The binder, a nanobody, covered a mostly helical surface of chorismate mutase from Agrobacterium vitis, where nonpolar side chains lay among charged arginines and glutamates.

Target sequence: MPMTNMSDFRQRIDDIDRKIIELLSERFTVVREVGLFKRQHGIPVMQPERVRSVLENRALQAEQAGLSPELVRQLWTLFIEEACRMEEAV

Starting nanobody: QVQLVEYGGGSVQAGGYLRLSCVASGSTSSIYLTGWYRQAPGKERELVASIWLFGWTGYADSVKGRFTISRDNAKNTVYLQMNSLKPEDTAVYYCAAEAVSNLKGPYWGQGTQVTVSS

Folding the sequences together gives this model.
């Protein structure tokens, strides 16, 4: 018989999801700073070679953490598209 | 694998317009970014416009306000509307697609010539 119930599992997931949202917020704060730096120095927002490198490295990290590399590639394409939008808007 | 074919190049006078098309075929569902590059003789290839999976678009400063990138998903086609063309826009224009299924580099079209005469 399990020692936990569905309410305990839901609470644990909710707590983790809150931390994920906090880390995403921190990530996008850094993204805004990057956008200001790029604007100040005339650096293009869109850097396709860097995007490919990030996707590749995050997929490797996913494999090491026991996560699907394909899932993580898809997640990071979403994060990177939003990052590009934020950087352009600064 | 992804194949790209560009259409719509040609010669126009300064101030004119052209619309380029990039038709994608093959395993197109993994594409997250499509871009238009251009290369003039003796110059490096430069990214001029890009469109992301969920619609964010980016432009080089030299074409902002004159060029518009768009996509018709039903036709697997990305367009580049080029208005107020200048002689310095003369180049071979290449379509490129980035796909999560191949992170070693983009897929490239064959290129299409755009010539803008003064």
């Amino acid at each position: 018989m399990p020692m936990t119930n569905m309410s305990d599992f839901r609470q644990r997931i909710d707590d983790i999801d809150r931390k994920i949202i906090e880390l995403l917020s921190e990530r996008f704060t850094v993204v805004r700073e990057v956008g200001l730096f790029k604007r100040q120095h005339g650096i293009p927002v869109m850097q396709p070679e860097r995007v490919r490198s990030v996707l590749e490295n995050r997929a490797l990290q996913a494999e090491q953490a026991g996560l699907s590399p394909e899932l993580v590639r898809q997640l990071w394409t979403l994060f990177i598209e939003e990052a590009c939008r934020m950087e352009e808007a600064v | 694998q992804v194949q790209l074919v560009e259409y719509g190049g040609g010669s126009v006078q300064a101030g004119g317009y052209l619309r380029l098309s990039c038709v994608a075929s093959g395993s197109t569902s993994s594409i997250y970014l499509t871009g238009w590059y251009r290369q003039a003789p003796g110059k490096e290839r430069e990214l001029v416009a890009s469109i992301w999976l969920f619609g964010w678009t980016g432009y080089a400063d030299s074409v902002k306000g004159r060029f518009t990138i768009s996509r018709d998903n039903a036709k697997n086609t990305v367009y580049l509307q080029m208005n107020s063309l200048k002689p310095e826009d003369t180049a071979v224009y290449y379509c490129a697609a980035e796909a999560v299924s191949n992170l070693k580099g983009p897929y490239w079209g064959q290129g299409t010539q755009v010539t803008v005469s003064s």

Residues are numbered sequentially along each chain, not by an antibody scheme. The nanobody's CDR2 loop lay around target Glu81, with its Trp52 against target Met46, Val51, Ile80, Glu81 and Cys84. CDR1 touched target Met46, Val51, Leu55 and Thr77, while CDR3 reached Arg52, Leu55, Glu56 and Arg73.

All structures and binding outcomes here were predicted by computer, not measured. Each mutant was made from the best design so far, called the reference, and compared with it.

## Mutant 1: L33Y

L33Y replaced a CDR1 leucine that rested against target Met46. The mutant was predicted to bind worse. No reliable binding arrangement emerged, but the larger, more polar tyrosine may have fitted poorly beside the methionine.

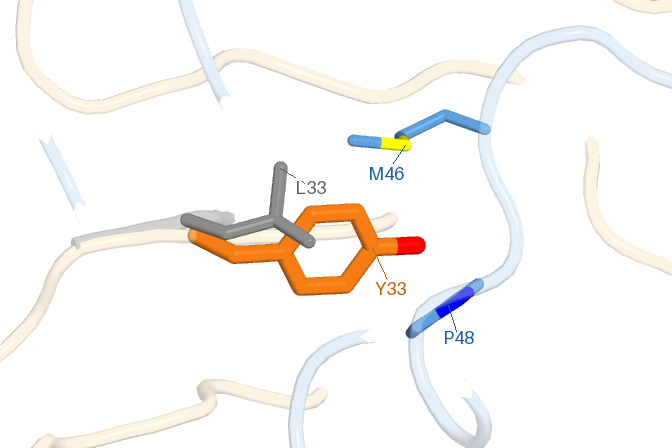
L33Y near target Met46 and Pro48, with the old side chain gray, the new one orange and target residues blue. Throughout, dashed lines are the polar contacts of just the one model drawn; a bond that most other predictions lack is treated as absent in the text.

## Mutant 2: E98P/P106I

E98P/P106I altered CDR3, where Glu98 formed a salt bridge with target Arg52 and Pro106 grazed the same arginine. The pair came out far behind in the prediction, and the nanobody could not be placed with confidence. Losing the charge was a plausible cause, although adding one proline and removing another could also have reshaped the loop.

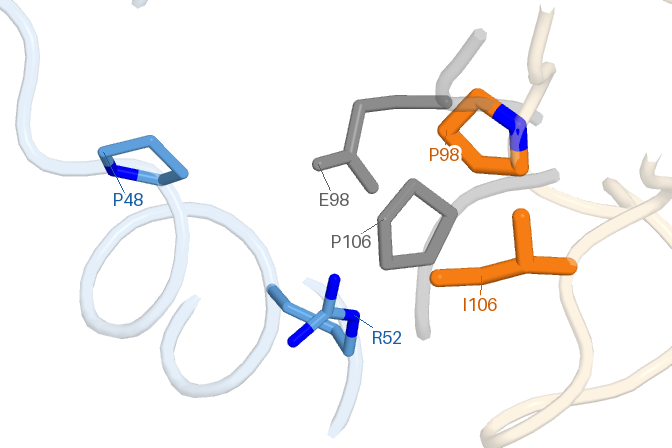
E98P/P106I beside target Pro48 and Arg52.

## Mutant 3: E98L

E98L changed only the glutamate paired with target Arg52. Predicted binding was far worse, with no dependable structure for the complex. Leucine could offer packing but no negative charge, which suggested that the salt bridge mattered.

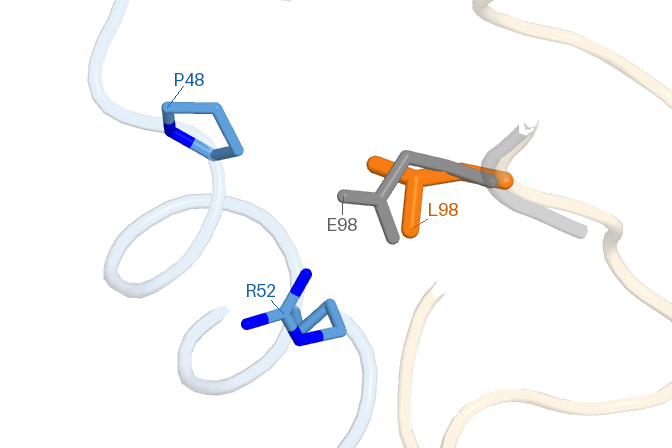
E98L laid onto the reference's pose, near target Pro48 and Arg52.

## Mutant 4: L53F/G105W

L53F/G105W enlarged two peripheral residues: CDR2 Leu53, which brushed target Glu81, and CDR3 Gly105, which brushed target Arg52. This mutant was predicted to bind far worse. Its contacts were uncertain, and either ring might have crowded the interface or distorted its loop.

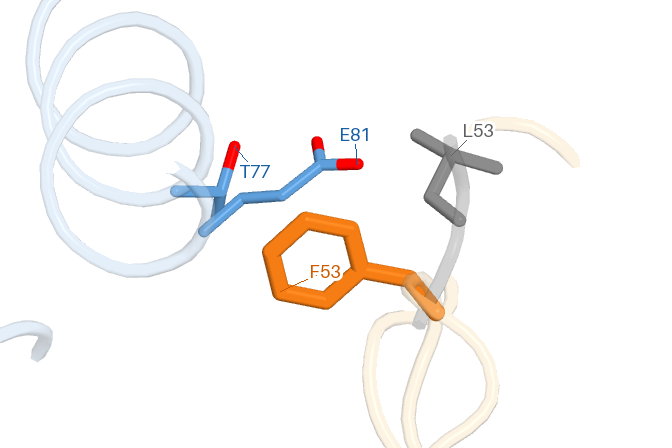
L53F with target Thr77 and Glu81.

## Mutant 5: V100W

V100W put tryptophan in place of a CDR3 valine that touched target Arg73. It came out ahead in the prediction and became the reference. Trp100 lay across target Arg73, Gln74 and Thr77 and formed a hydrogen bond to Thr77. The broad indole, with its NH donor, probably used a stretch of helix that valine was too short to reach.

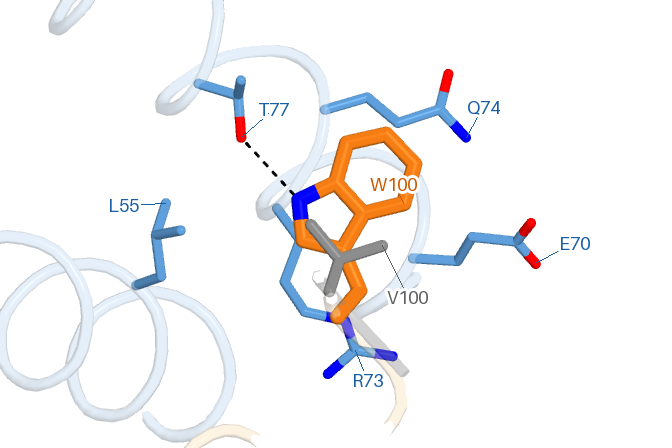
V100W among target Leu55, Glu70, Arg73, Gln74 and Thr77.

## Mutant 6: W56F

W56F trimmed a CDR2 residue whose ring lay against target Glu81, Cys84, Arg85 and Glu88 and whose backbone hydrogen-bonded to Glu81. The mutant was predicted to bind better, and the mutation was carried forward. Phe56 kept all those contacts. Elsewhere, binder Phe54 gained contact with target Thr77, while framework Lys64 lost its salt bridge to target Glu88. The smaller ring may have seated more easily, but the contacts gave no clear explanation.

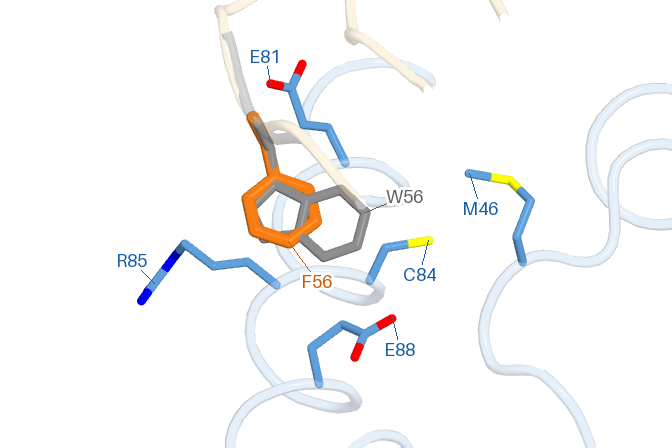
W56F facing target Glu81, Cys84, Arg85 and Glu88.

## Mutant 7: S50R

S50R introduced a long, charged side chain where a CDR2 serine had scarcely reached target Met46. The prediction put it far behind the reference. Arg50 formed a salt bridge with target Glu88, but binder Leu47 lost its packing against target Met46, as did binder Trp100 against target Thr77. Accommodating the arginine apparently cost more than the new charge pair returned.

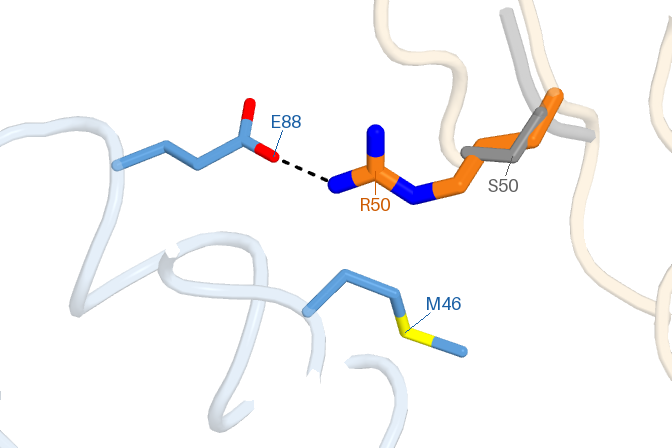
S50R with target Met46 and Glu88.

## Mutant 8: Y32R/E98Q

Y32R/E98Q replaced the CDR1 tyrosine lying against target Val51, Leu55 and Thr77 and neutralized the partner of target Arg52. The mutant was predicted to bind far worse, and no trustworthy pose was found. A charge on a largely nonpolar patch, the missing salt bridge, or both could have been responsible.

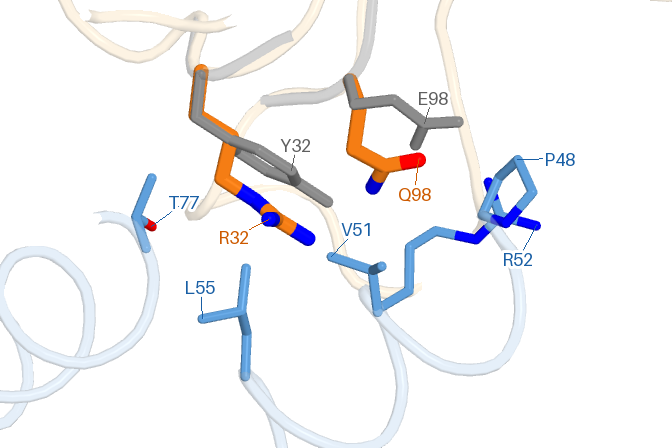
Y32R/E98Q laid onto the reference's pose, with target Val51, Arg52, Leu55 and Thr77.

## Mutant 9: L33F/F56Y

L33F/F56Y enlarged the leucine on target Met46 and added a hydroxyl to the ring on target Glu81, Cys84, Arg85 and Glu88. It came out behind in the prediction. Phe33 touched target Pro48 instead of Met46, and Tyr56 lost target Glu88, although binder Lys64 regained its salt bridge there. Binder Tyr32, Trp52 and Glu98 each lost some packing, suggesting a shifted fit that could not be assigned to either mutation alone.

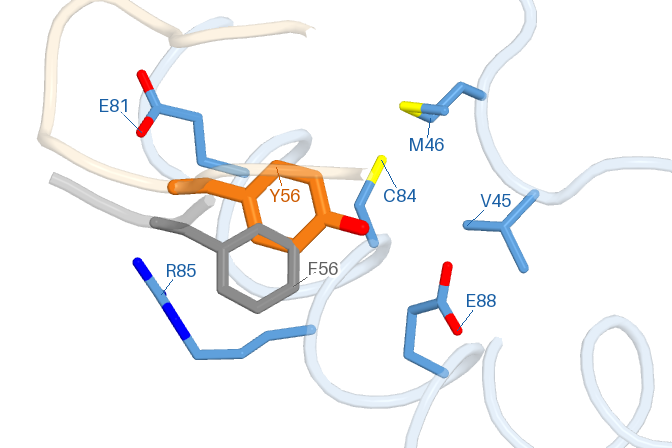
F56Y alongside target Glu81, Cys84, Arg85 and Glu88.

## Mutant 10: K104S

K104S removed a CDR3 lysine that formed a salt bridge with target Glu56. Predicted binding was essentially unchanged, so the reference stood. Ser104 merely grazed target Arg52. The bridge seemed dispensable, perhaps because water could satisfy both charges nearly as well.

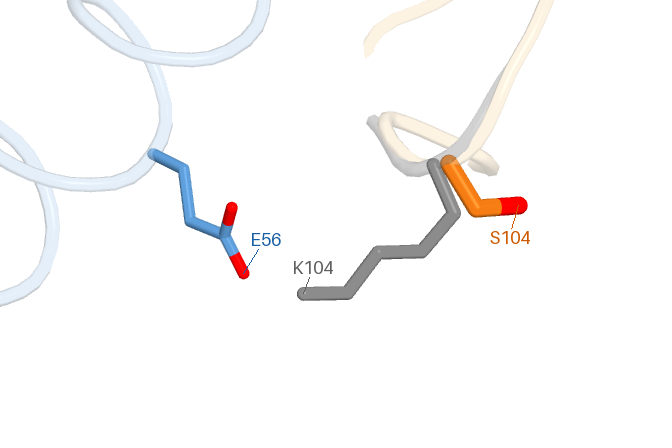
K104S next to target Glu56.

## Mutant 11: W100L

W100L replaced the indole that spanned target Arg73, Gln74 and Thr77. The mutant was predicted to bind worse. Like the original valine, Leu100 reached only Arg73 and made no hydrogen bond, and binder Leu53 and Phe54 also lost contact with target Thr77. Nonpolar character alone appeared insufficient at this position.

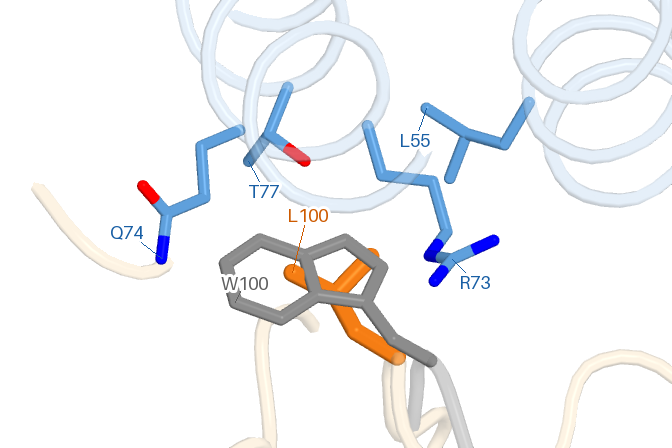
W100L near target Leu55, Arg73, Gln74 and Thr77.

## Mutant 12: F54G/E98D

F54G/E98D removed a CDR2 ring that touched target Thr77, Leu78 and Glu81 and shortened the acid paired with target Arg52. The pair came out ahead in the prediction, giving a new reference. Gly54 kept the backbone hydrogen bond to Glu81, and Asp98 kept the salt bridge. Binder Trp52 now reached target Thr77, and binder Leu33 reached target Pro48. Smaller residues may have let their neighbors settle closer, though neither mutation was tested alone.

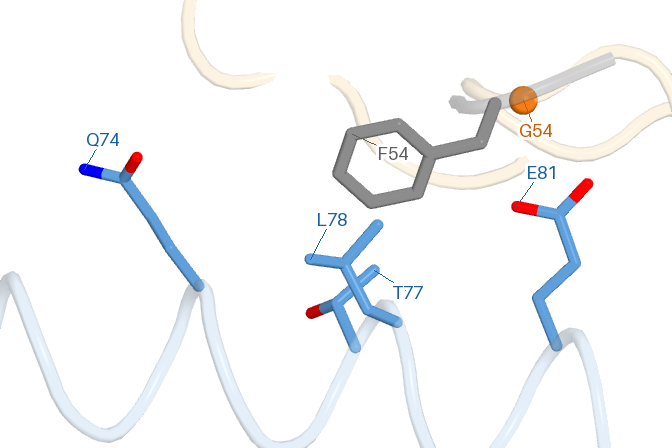
F54G with target Gln74, Thr77, Leu78 and Glu81.

## Mutant 13: W100Y/K104G

W100Y/K104G changed the ring on target Arg73, Gln74 and Thr77 and removed the lysine paired with target Glu56. Predicted binding worsened. Tyr100 still hydrogen-bonded to Thr77 but no longer packed against it, and Gly104 made no lasting contact. Because serine had been tolerated at 104, reduced ring coverage was a plausible cause, but glycine could also have loosened the loop.

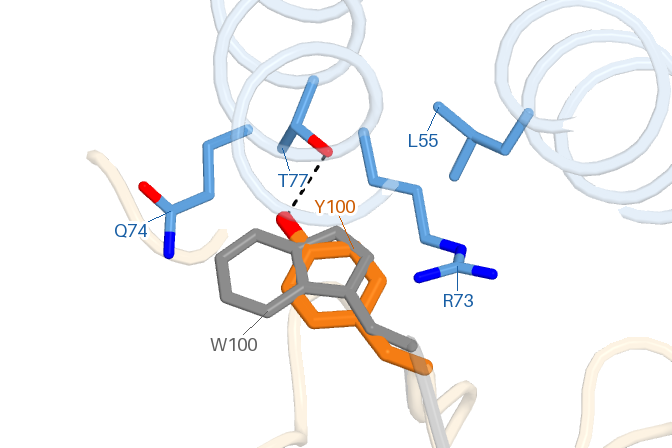
W100Y beside target Leu55, Arg73, Gln74 and Thr77.

## Mutant 14: G58S

G58S added a small polar side chain to a CDR2 position with no consistent target contact. The mutant came out about level in the prediction and was not kept. Ser58 hydrogen-bonded to target Glu88, perhaps gaining little more than it gave up in bonds to water.

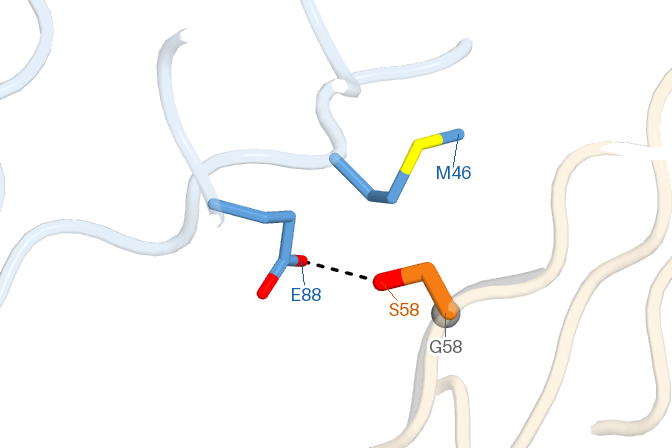
G58S near target Met46 and Glu88.

## Mutant 15: G58S/G105T

G58S/G105T combined the same serine with a threonine in place of the CDR3 glycine that skimmed target Arg52. This mutant was predicted to bind better and became the reference. Ser58 again bonded to target Glu88 and now also rested against Met46, whereas Thr105 still hardly touched Arg52. Since serine alone had been neutral, threonine seemed to contribute, at least in this pairing. Its contacts did not explain why, though it may have steadied CDR3.

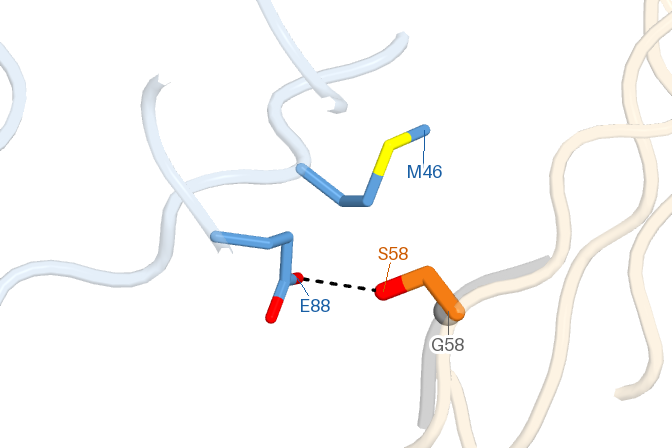
G58S in the double mutant, with target Met46 and Glu88.

## Mutant 16: G55N

G55N replaced a CDR2 glycine whose backbone hydrogen-bonded to target Glu81. The prediction showed little difference, and the reference was retained. Asn55 preserved the bond, as a main-chain interaction would allow, while binder Trp52 lost contact with target Cys84.

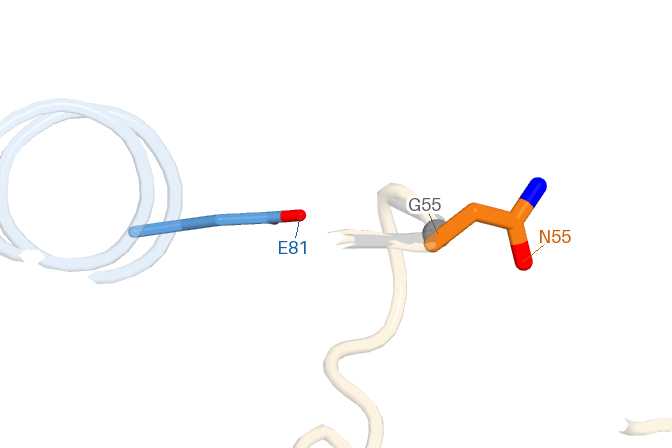
G55N beside target Glu81.

## The resulting design and its interface

The best design was mutant 15, which carried F54G/W56F/G58S/E98D/V100W/G105T. It had a confidently modelled interface and was predicted to bind far better than the starting nanobody.

Final sequence: QVQLVEYGGGSVQAGGYLRLSCVASGSTSSIYLTGWYRQAPGKERELVASIWLGGFTSYADSVKGRFTISRDNAKNTVYLQMNSLKPEDTAVYYCAADAWSNLKTPYWGQGTQVTVSS

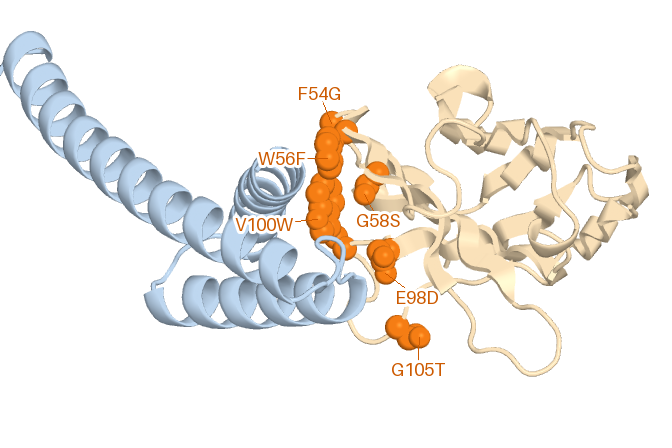
The final complex, with the target pale blue, the binder pale orange and side chains that differ from the start as orange spheres.

The predictions favored an acid at binder position 98, facing target Arg52, and tryptophan at 100, covering target Arg73, Gln74 and Thr77. In CDR2 they favored phenylalanine at 56, and the backbone of positions 54 to 56 held target Glu81 through several changes of side chain. Binder Trp52, never mutated, supplied broad packing alongside Tyr32 and Leu33. Gly54 was favored together with Asp98, and Ser58 together with Thr105.

The changes to avoid, according to the predictions, were removing the charge at 98, shrinking Trp100, and placing aromatic rings at 33, arginine at 50 or large rings at 53 and 105 together. An added salt bridge or hydrogen bond to target Glu88 was not enough by itself, especially when it came at the expense of existing packing.